Interviewer: Which target are we working against, and from what starting point?

Designer: A Roadblock/LAMTOR2 domain-containing protein from Nitrososphaerota, and a 74-residue minibinder.

Target sequence: MIMDYDQICKNVLGIDPKVRFAGICDETGETKYGGMREGLTSLLSPQESQKSNLQAVGRWGLRKSLTSKTGRGIYAMTQYEKLTRITIPLDDDHLLVVTTEVDADHRNIINNTLKLIQQ

Starting binder: MEKELTEDEKELKRELLKMLTKIHKALVDKLNKTDDPEQREILEETAKEVLKMIIKLSDGAGNLYKVVEFLFDI

Structure prediction before any mutation:
């Protein structure tokens, strides 16, 4: 079954009301699917968001060089004072970006997100 | 005073240049297809940032770490 990226983003937002953003960007950091939960305002401008996504894509590119030693990277999490950011590689050209409130149940959100990606 | 790069650092530089060049081409391709002024502005600024990193990598050993720091600047 071919994954529906728009549906994945909607389902990730549905995991927990503290998920603020669920989007999928391409290798340039441009968000192609999903986005911010309706009614919320991003902390980042569109330009800052694309730059931040590009940086994440770059970091995942660096992690790929370690696959033969560590196995495939599954997710990365960054905890900021004002939000939490989770990134999950989907394929060579797509990265799932999830942001949450700092006090979200991150373990549960990550586990359920990974289940959604497998289906 | 810049240190001479190790073999691992030379390989990292090469891989970063390859990745950033691919990303820059994708940004240019998108600019050729995009007429929306707001989207064009975002793409142009993004392409400028990527080009700066490519230039830094080409310009000497010390700049490798500046590009790595940019990628991990959280």
């Amino acid at each position: 079954m071919i994954m529906d990226y728009d549906q994945i983003c909607k389902n990730v937002l549905g995991i927990d009301p503290k998920v603020r953003f669920a989007g999928i960007c391409d290798e340039t950091g441009e968000t192609k699917y999903g986005g911010m939960r309706e009614g919320l305002t991003s902390l980042l401008s569109p330009q800052e968001s694309q730059k931040s996504n590009l940086q994440a894509v770059g970091r995942w590119g660096l992690r790929k060089s370690l696959t033969s030693k560590t196995g495939r990277g599954i997710y990365a999490m960054t905890q900021y004072e004002k939000l939490t950011r989770i990134t999950i590689p989907l394929d060579d050209d797509h990265l799932l970006v999830v942001t949450t409130e700092v006090d979200a149940d991150h373990r549960n959100i990550i586990n359920n997100t990974l289940k959604l990606i497998q289906q | 005073m810049e240190k001479e790069l190790t073999e691992d650092e030379k390989e990292l530089k090469r891989e970063l240049l390859k990745m950033l060049t691919k990303i820059h081409k994708a940004l240019v391709d998108k600019l050729n297809k995009t007429d929306d002024p707001e989207q064009r502005e975002i793409l142009e600024e993004t392409a400028k940032e990527v080009l700066k990193m490519i230039i830094k990598l080409s310009d000497g050993a010390g700049n490798l770490y500046k590009v790595v720091e940019f990628l991990f600047d959280i």

Structures and outcomes alike are computed here: each verdict is a predicted shift in binding, not a measured one.

Interviewer: First round, with the starting design as the parent. True or false: I to T at position 42 with F to Y at position 72 makes the binder a weaker binder of the target.

Designer: True; it is predicted to become weaker, so the parent stays. I42, on the binder's helix 2, packs against target P46 and Q50. F72, on helix 3, packs against target R59 and L62. The variant has no pose the model trusts, so its new contacts can't be read. I'd infer that threonine, smaller and more polar, fills the I42 site less well, but the two mutations aren't separated.

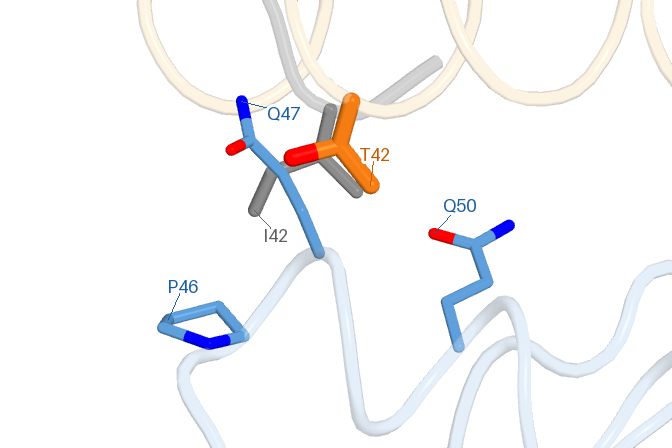
I to T at position 42, with the old side chain gray, the new one orange, and target P46, Q47 and Q50 blue. Throughout, dashed lines are the polar contacts of just the one model drawn; the description keeps to bonds found in a majority of the models.

Interviewer: Give me a call on a set of four: L to D at 12, I to L at 23, K to R at 30 and E to D at 45. Keep, cut, or indifferent?

Designer: Cut; predicted binding worsens by a large margin. L12, I23 and K30 are on helix 1, E45 on helix 2. In the parent, L12 grazes target L62, I23 packs on L54 and E45 on Q47. K30 forms salt bridges with D26 and E30 and a hydrogen bond to T28. No reliable pose comes back. Three of the swaps keep the chemical character; L12D puts a charge beside greasy L62, which makes it my suspect, though only by inference.

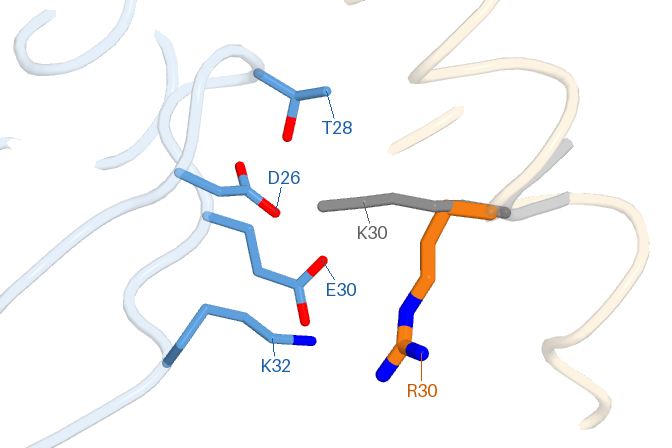
K to R at position 30, laid onto the earlier design's pose, with target D26, T28, E30 and K32.

Interviewer: Same parent. Is the variant with A to E at 26 and F to E at 72 a stronger or weaker binder than the running best?

Designer: Neither; it is predicted to be about on par, and it isn't carried forward. On helix 1, A26 packs on target E27, and its glutamate replacement sits near that same acid. At 72, glutamate still packs on R59 but loses L62. Meanwhile the binder's K22 gains a salt bridge with E27. Perhaps that new charge pairing offsets the acid-to-acid crowding.

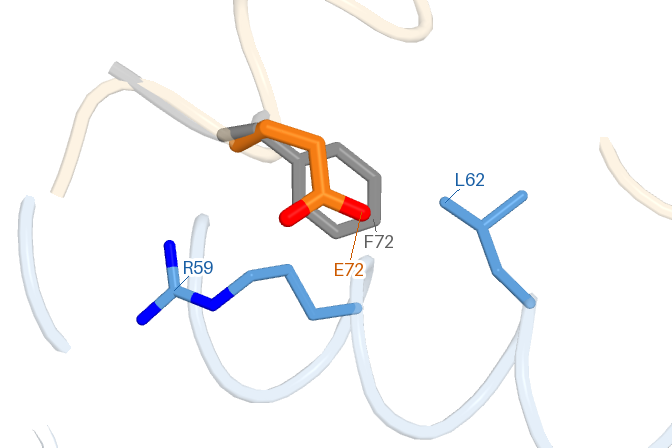
F to E at position 72, with target R59 and L62.

Interviewer: In terms of binding, is K to Y at 30 with L to S at 71 an improvement or a regression over the parent?

Designer: A regression, and a large one by prediction. K30 loses its place between the acids D26 and E30, and tyrosine brings no positive charge to replace it. L71, on helix 3, hydrogen-bonds to target R59 through its backbone. The model can't place this variant with confidence. Losing the charge is a plausible reason, but L71S may share the blame.

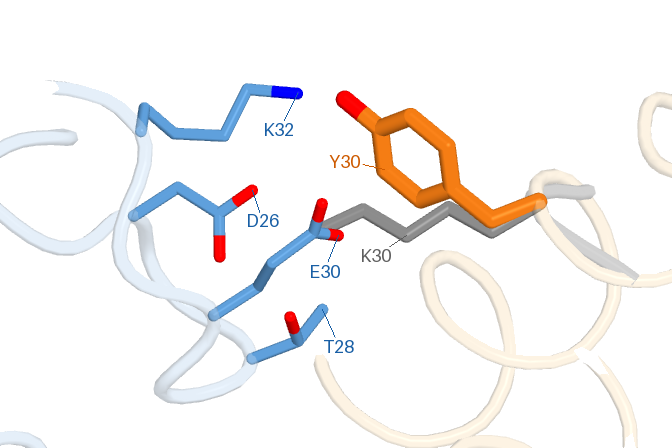
K to Y at position 30, laid onto the earlier design's pose, with target D26, T28, E30 and K32.

Interviewer: True or false: A to L at 26 with I to S at 74 makes the binder weaker.

Designer: False; it is predicted to become stronger, and it is the new parent. L26 still packs on target E27. At the chain's last residue, I74 has no steady contact, while S74 hydrogen-bonds to S52 and Q55, and its backbone reaches R59. K22 also gains a salt bridge with E27. I'd infer that a small polar side chain suits S52 and Q55, but nothing here separates S74 from L26.

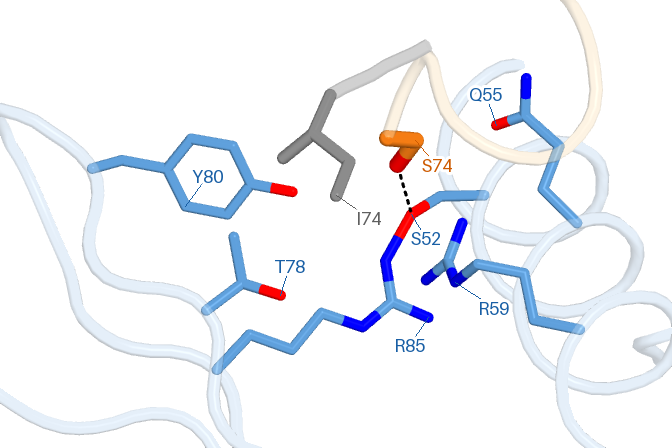
I to S at position 74, with target S52, Q55, R59, T78, Y80 and R85.

Interviewer: On that new parent, E to A at 45 and F to Y at 72. Keep, cut, or indifferent?

Designer: Keep; predicted binding improves, and the pair becomes the parent. E45 has no steady contact by now, and A45 only brushes target Q47. Position 72 packs on R59 before and after. The contacts hardly change, so they don't explain the gain. They do show that tyrosine is accepted at 72, at least in this company.

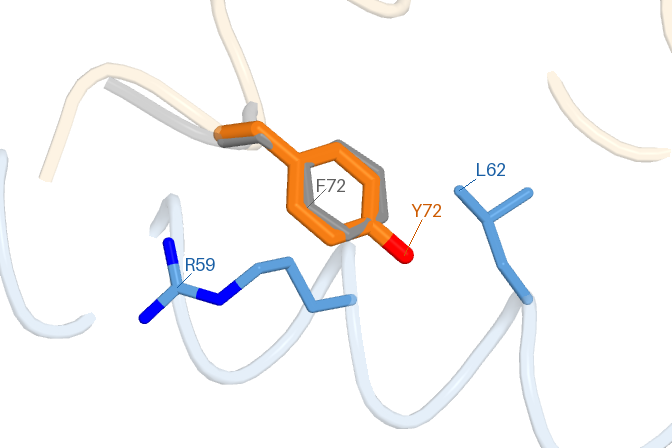
F to Y at position 72, with target R59 and L62.

Interviewer: Four at once: K to R at 30, F to A at 70, Y to L at 72 and D to V at 73. Stronger or weaker than the running best?

Designer: Weaker, by a wide predicted margin, so the parent holds. F70, on helix 3, packs on target K51 and Q55 and makes a backbone hydrogen bond to Q55. Y72 packs on R59, and D73 grazes Q55. No trustworthy pose emerges. My inference is that alanine is too small to cover what phenylalanine covers, but any of the four could contribute.

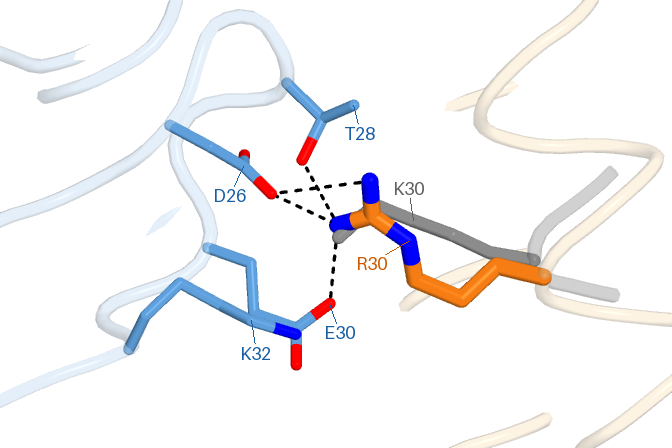
K to R at position 30, with target D26, T28, E30 and K32.

Interviewer: Is K to M at 30 with E to M at 49 an improvement or a regression?

Designer: A regression, again predicted to be large. Methionine is long like lysine but uncharged, so it can't form the salt bridges with D26 and E30. E49, on helix 2, only skims target K51 in this parent. The variant's pose is not reliable. The lost charge at 30 looks the likelier cause, though that remains an inference from a pair.

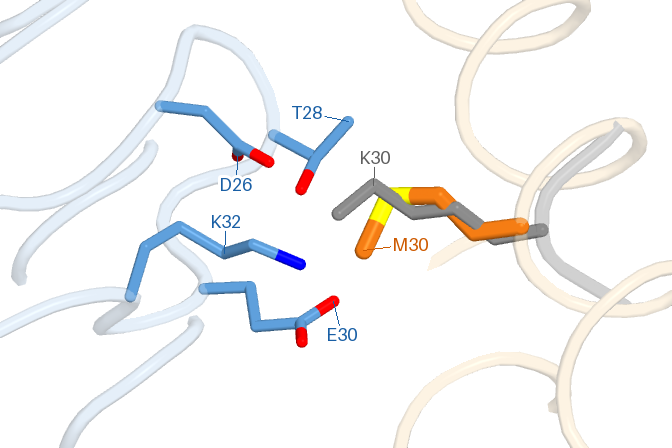
K to M at position 30, laid onto the earlier design's pose, with target D26, T28, E30 and K32.

Interviewer: A single mutation now, F to W at position 70. True or false: it makes the binder weaker.

Designer: False; it is predicted to become stronger, and it is the new parent. With nothing else changed, the credit goes to tryptophan. It keeps the packing on target Q55 and the backbone hydrogen bond there. It gives up K51, which the binder's E49 now packs against, and K30 regains its hydrogen bond to T28. A larger aromatic surface probably suits this spot.

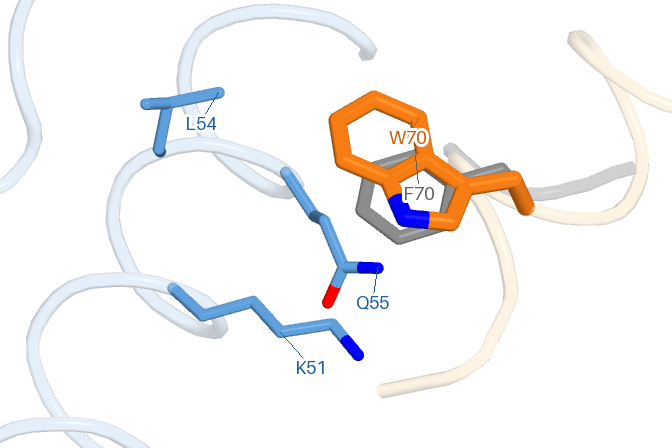
F to W at position 70, with target K51, L54 and Q55.

Interviewer: Your call on K to R at 22 with E to D at 49?

Designer: Indifferent; binding is predicted to be flat, and the parent is retained. R22, on helix 1, keeps the salt bridge with target E27, as expected when one positive side chain replaces another. D49 is shorter than glutamate and barely reaches K51, losing a salt bridge. That loss seems to cost little here.

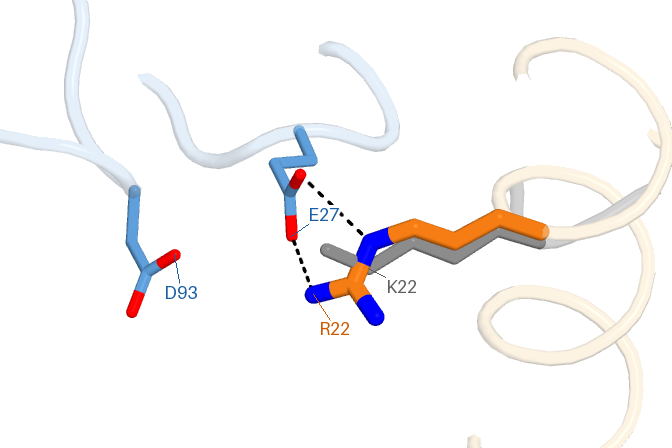
K to R at position 22, with target E27 and D93.

Interviewer: Next, L to I at 16, L to M at 27, L to E at 43 and E to D at 49. Stronger or weaker than the parent?

Designer: Weaker, by prediction, and not carried forward. I16 still packs on target L62 and M27 on T28, both from helix 1. On helix 2, L43 lightly touches Q50, whereas E43 lies near the acid E30. D49 loses its hold on K51, and L71 stops packing on G58. Acid facing acid at 43 may be the problem, but the set doesn't isolate it.

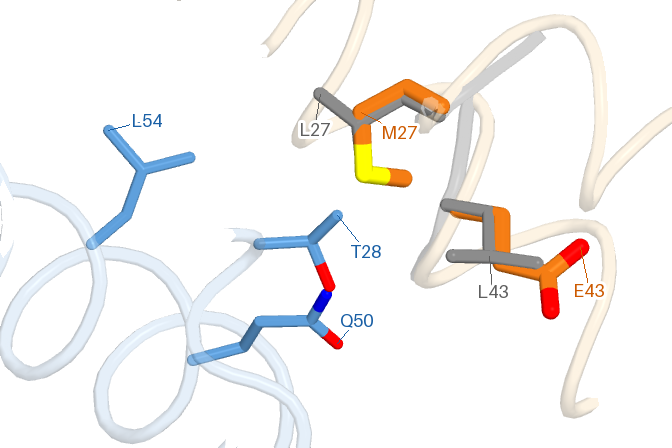
L to M at position 27 and L to E at position 43, with target T28, Q50 and L54.

Interviewer: E to Y at 15 and L to A at 71: improvement or regression?

Designer: A regression, predicted to be large, even though Y15 gains contacts. From helix 1 it packs on target G61 and L62 and hydrogen-bonds to G61's backbone. A71 keeps its backbone hydrogen bond to R59 but loses the packing on G58. Hydrogen bonds from K30 to T28 and from S74 to S52 also go. I'd infer that alanine is too small at 71.

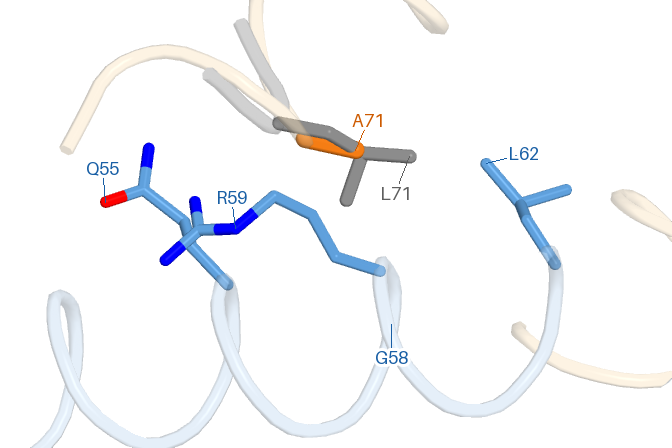
L to A at position 71, with target Q55, G58, R59 and L62.

Interviewer: True or false: A to G at 45 with W to Y at 70 makes a weaker binder.

Designer: True; it is predicted to become weaker, and the parent stays. G45 drops the packing A45 has on target Q47. Y70 is still aromatic, packs on K51 and Q55, and keeps its backbone hydrogen bond, yet E49 loses K51. Tyrosine's smaller surface could matter, but its own contacts look healthy, so the cause stays open.

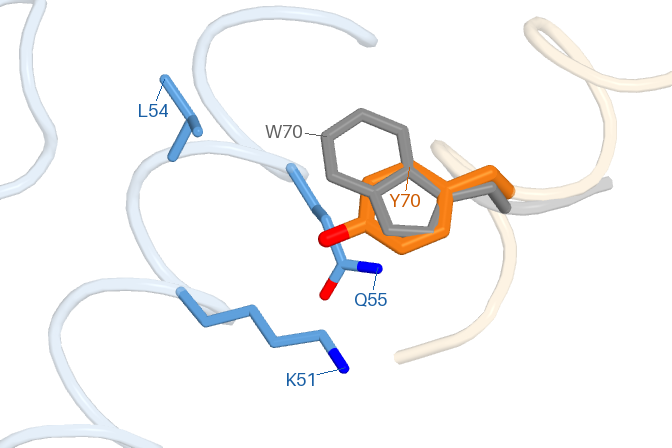
W to Y at position 70, with target K51, L54 and Q55.

Interviewer: L to Y at 27 and L to R at 71. Keep, cut, or indifferent?

Designer: Cut; the predicted loss is large. L27 packs on target T28, while L71 packs on G58 and bonds to R59 through its backbone. The model finds no dependable pose. Arginine at 71 puts a positive charge near the target's own R59, a likely mismatch, but Y27 changes alongside it.

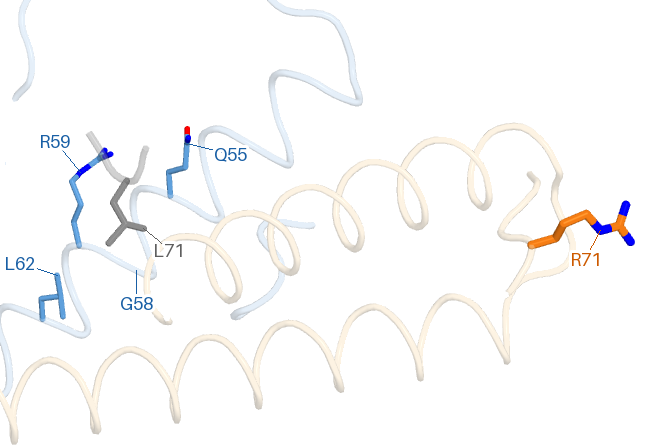
L to R at position 71, laid onto the earlier design's pose, with target Q55, G58, R59 and L62.

Interviewer: Is the variant with E to L at 15 and I to P at 42 stronger or weaker?

Designer: Weaker, by prediction, and the parent is unchanged. L15 packs on target L62, where E15 only grazed L62 and S65. P42 keeps Q47 but loses P46 and Q50. Proline disrupts helices, and 42 lies within helix 2, so I'd suspect it first, without proof from this pair.

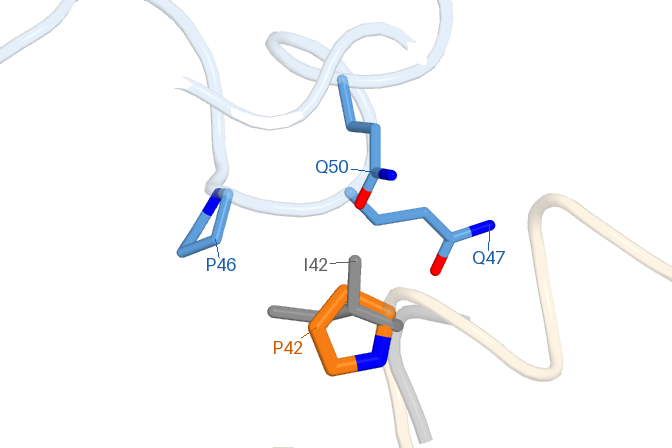
I to P at position 42, with target P46, Q47 and Q50.

Interviewer: M to Q at 19 with Y to T at 72: improvement or regression?

Designer: A regression, and a large one in the predictions. On helix 1, M19 packs on target G58; Q19 packs on G61 instead. T72 hardly meets R59, and A45 loses Q47. Threonine is probably too small to cover R59 as tyrosine does, though Q19 is an equal suspect.

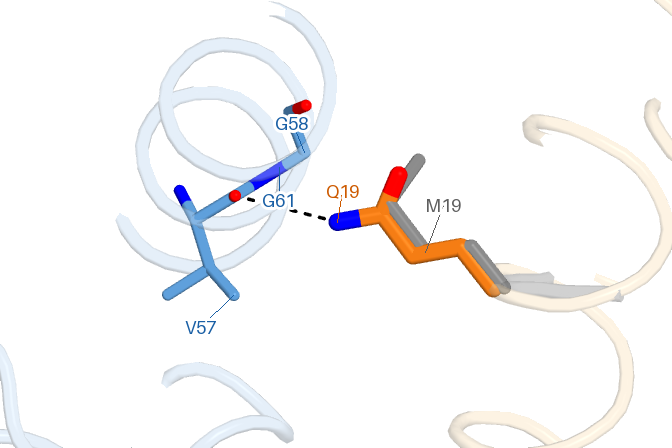
M to Q at position 19, with target V57, G58 and G61.

Interviewer: Now Q to R at 39, K to R at 52, I to D at 55 and N to G at 63. True or false: weaker?

Designer: False; it is predicted to become stronger, and it takes over as the parent. Only position 39, on helix 2, meets the target. Q39 grazes E30, while R39 forms a salt bridge with it, despite K32 being close by. That opposite-charge pair is the natural explanation. The other three touch nothing on the target, but their share can't be ruled out.

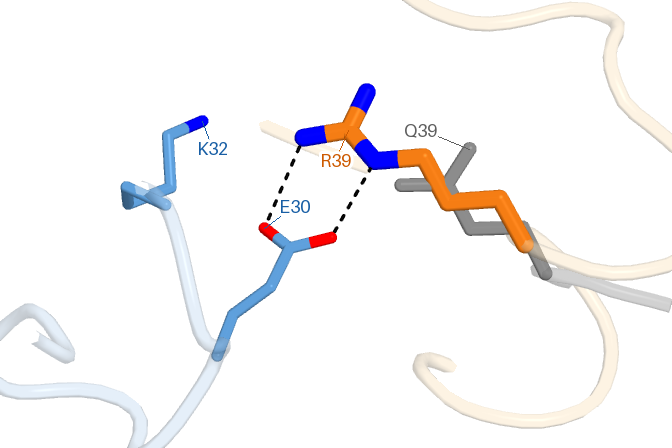
Q to R at position 39, with target E30 and K32.

Interviewer: On that parent, L to H at 12, L to F at 16, L to Y at 27 and L to A at 71. Your call?

Designer: Cut; predicted binding falls sharply. H12 trades packing on target L62 for a hydrogen bond to S65. F16 packs on G58 and L62, and Y27 adds hydrogen bonds to Q50 and to T28's backbone. A71 keeps its backbone bond to R59 but no longer packs on G58. The new contacts don't make up for the change, perhaps because greasy leucine surface is lost at 12 and 71.

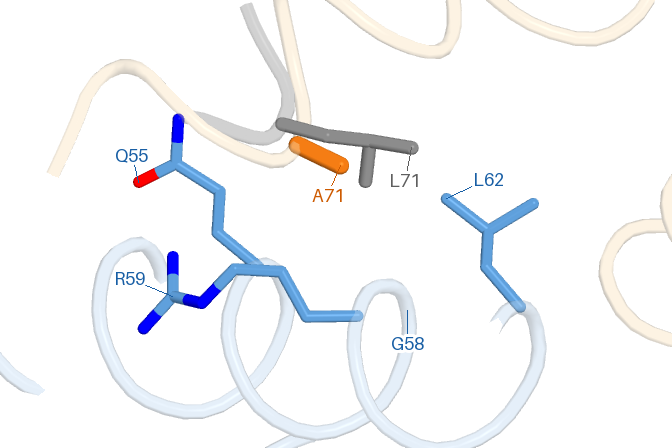
L to A at position 71, with target Q55, G58, R59 and L62.

Interviewer: Which design finishes on top?

Designer: The one carrying R39, R52, D55 and G63, predicted to bind far better than the starting design.

Final design: MEKELTEDEKELKRELLKMLTKIHKLLVDKLNKTDDPERREILEATAKEVLRMIDKLSDGAGGLYKVVEWLYDS

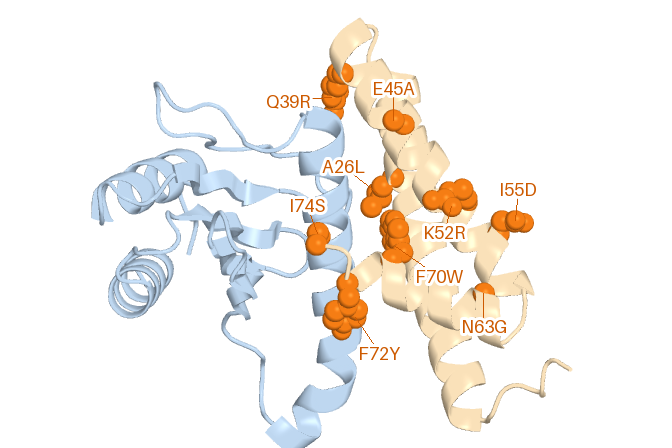
The whole final complex, with the target pale blue, the binder pale orange, and side chains that differ from the start shown as orange spheres.

Interviewer: So what does this target want from a binder?

Designer: The predictions favor a positive charge facing the acids D26, E27 and E30. Keep lysine at 30: arginine, tyrosine and methionine all sit in variants that fall far behind, though never alone. Charge can't be the whole story, since arginine has it too. Lysine or arginine serves at 22, and arginine at 39 looks helpful.

Around L54, G58 and L62, they favor greasy side chains from helix 1, plus leucine at 71. Serine, alanine and arginine at 71 all appear in heavy losers, always with company. Isoleucine at 42 also looks worth keeping, since threonine and proline both come with losses.

Position 70 wants a large aromatic, and tryptophan over phenylalanine is the one gain a single mutation isolates. Tyrosine works at 72 against R59, and serine at 74 suits the polar patch of S52 and Q55, though both arrived with partners.

What to avoid, with the same caution, is an acid at 12 or 43, proline at 42, and small residues at 70 or 71. And don't simply count contacts: several variants gain some and are still predicted to bind worse.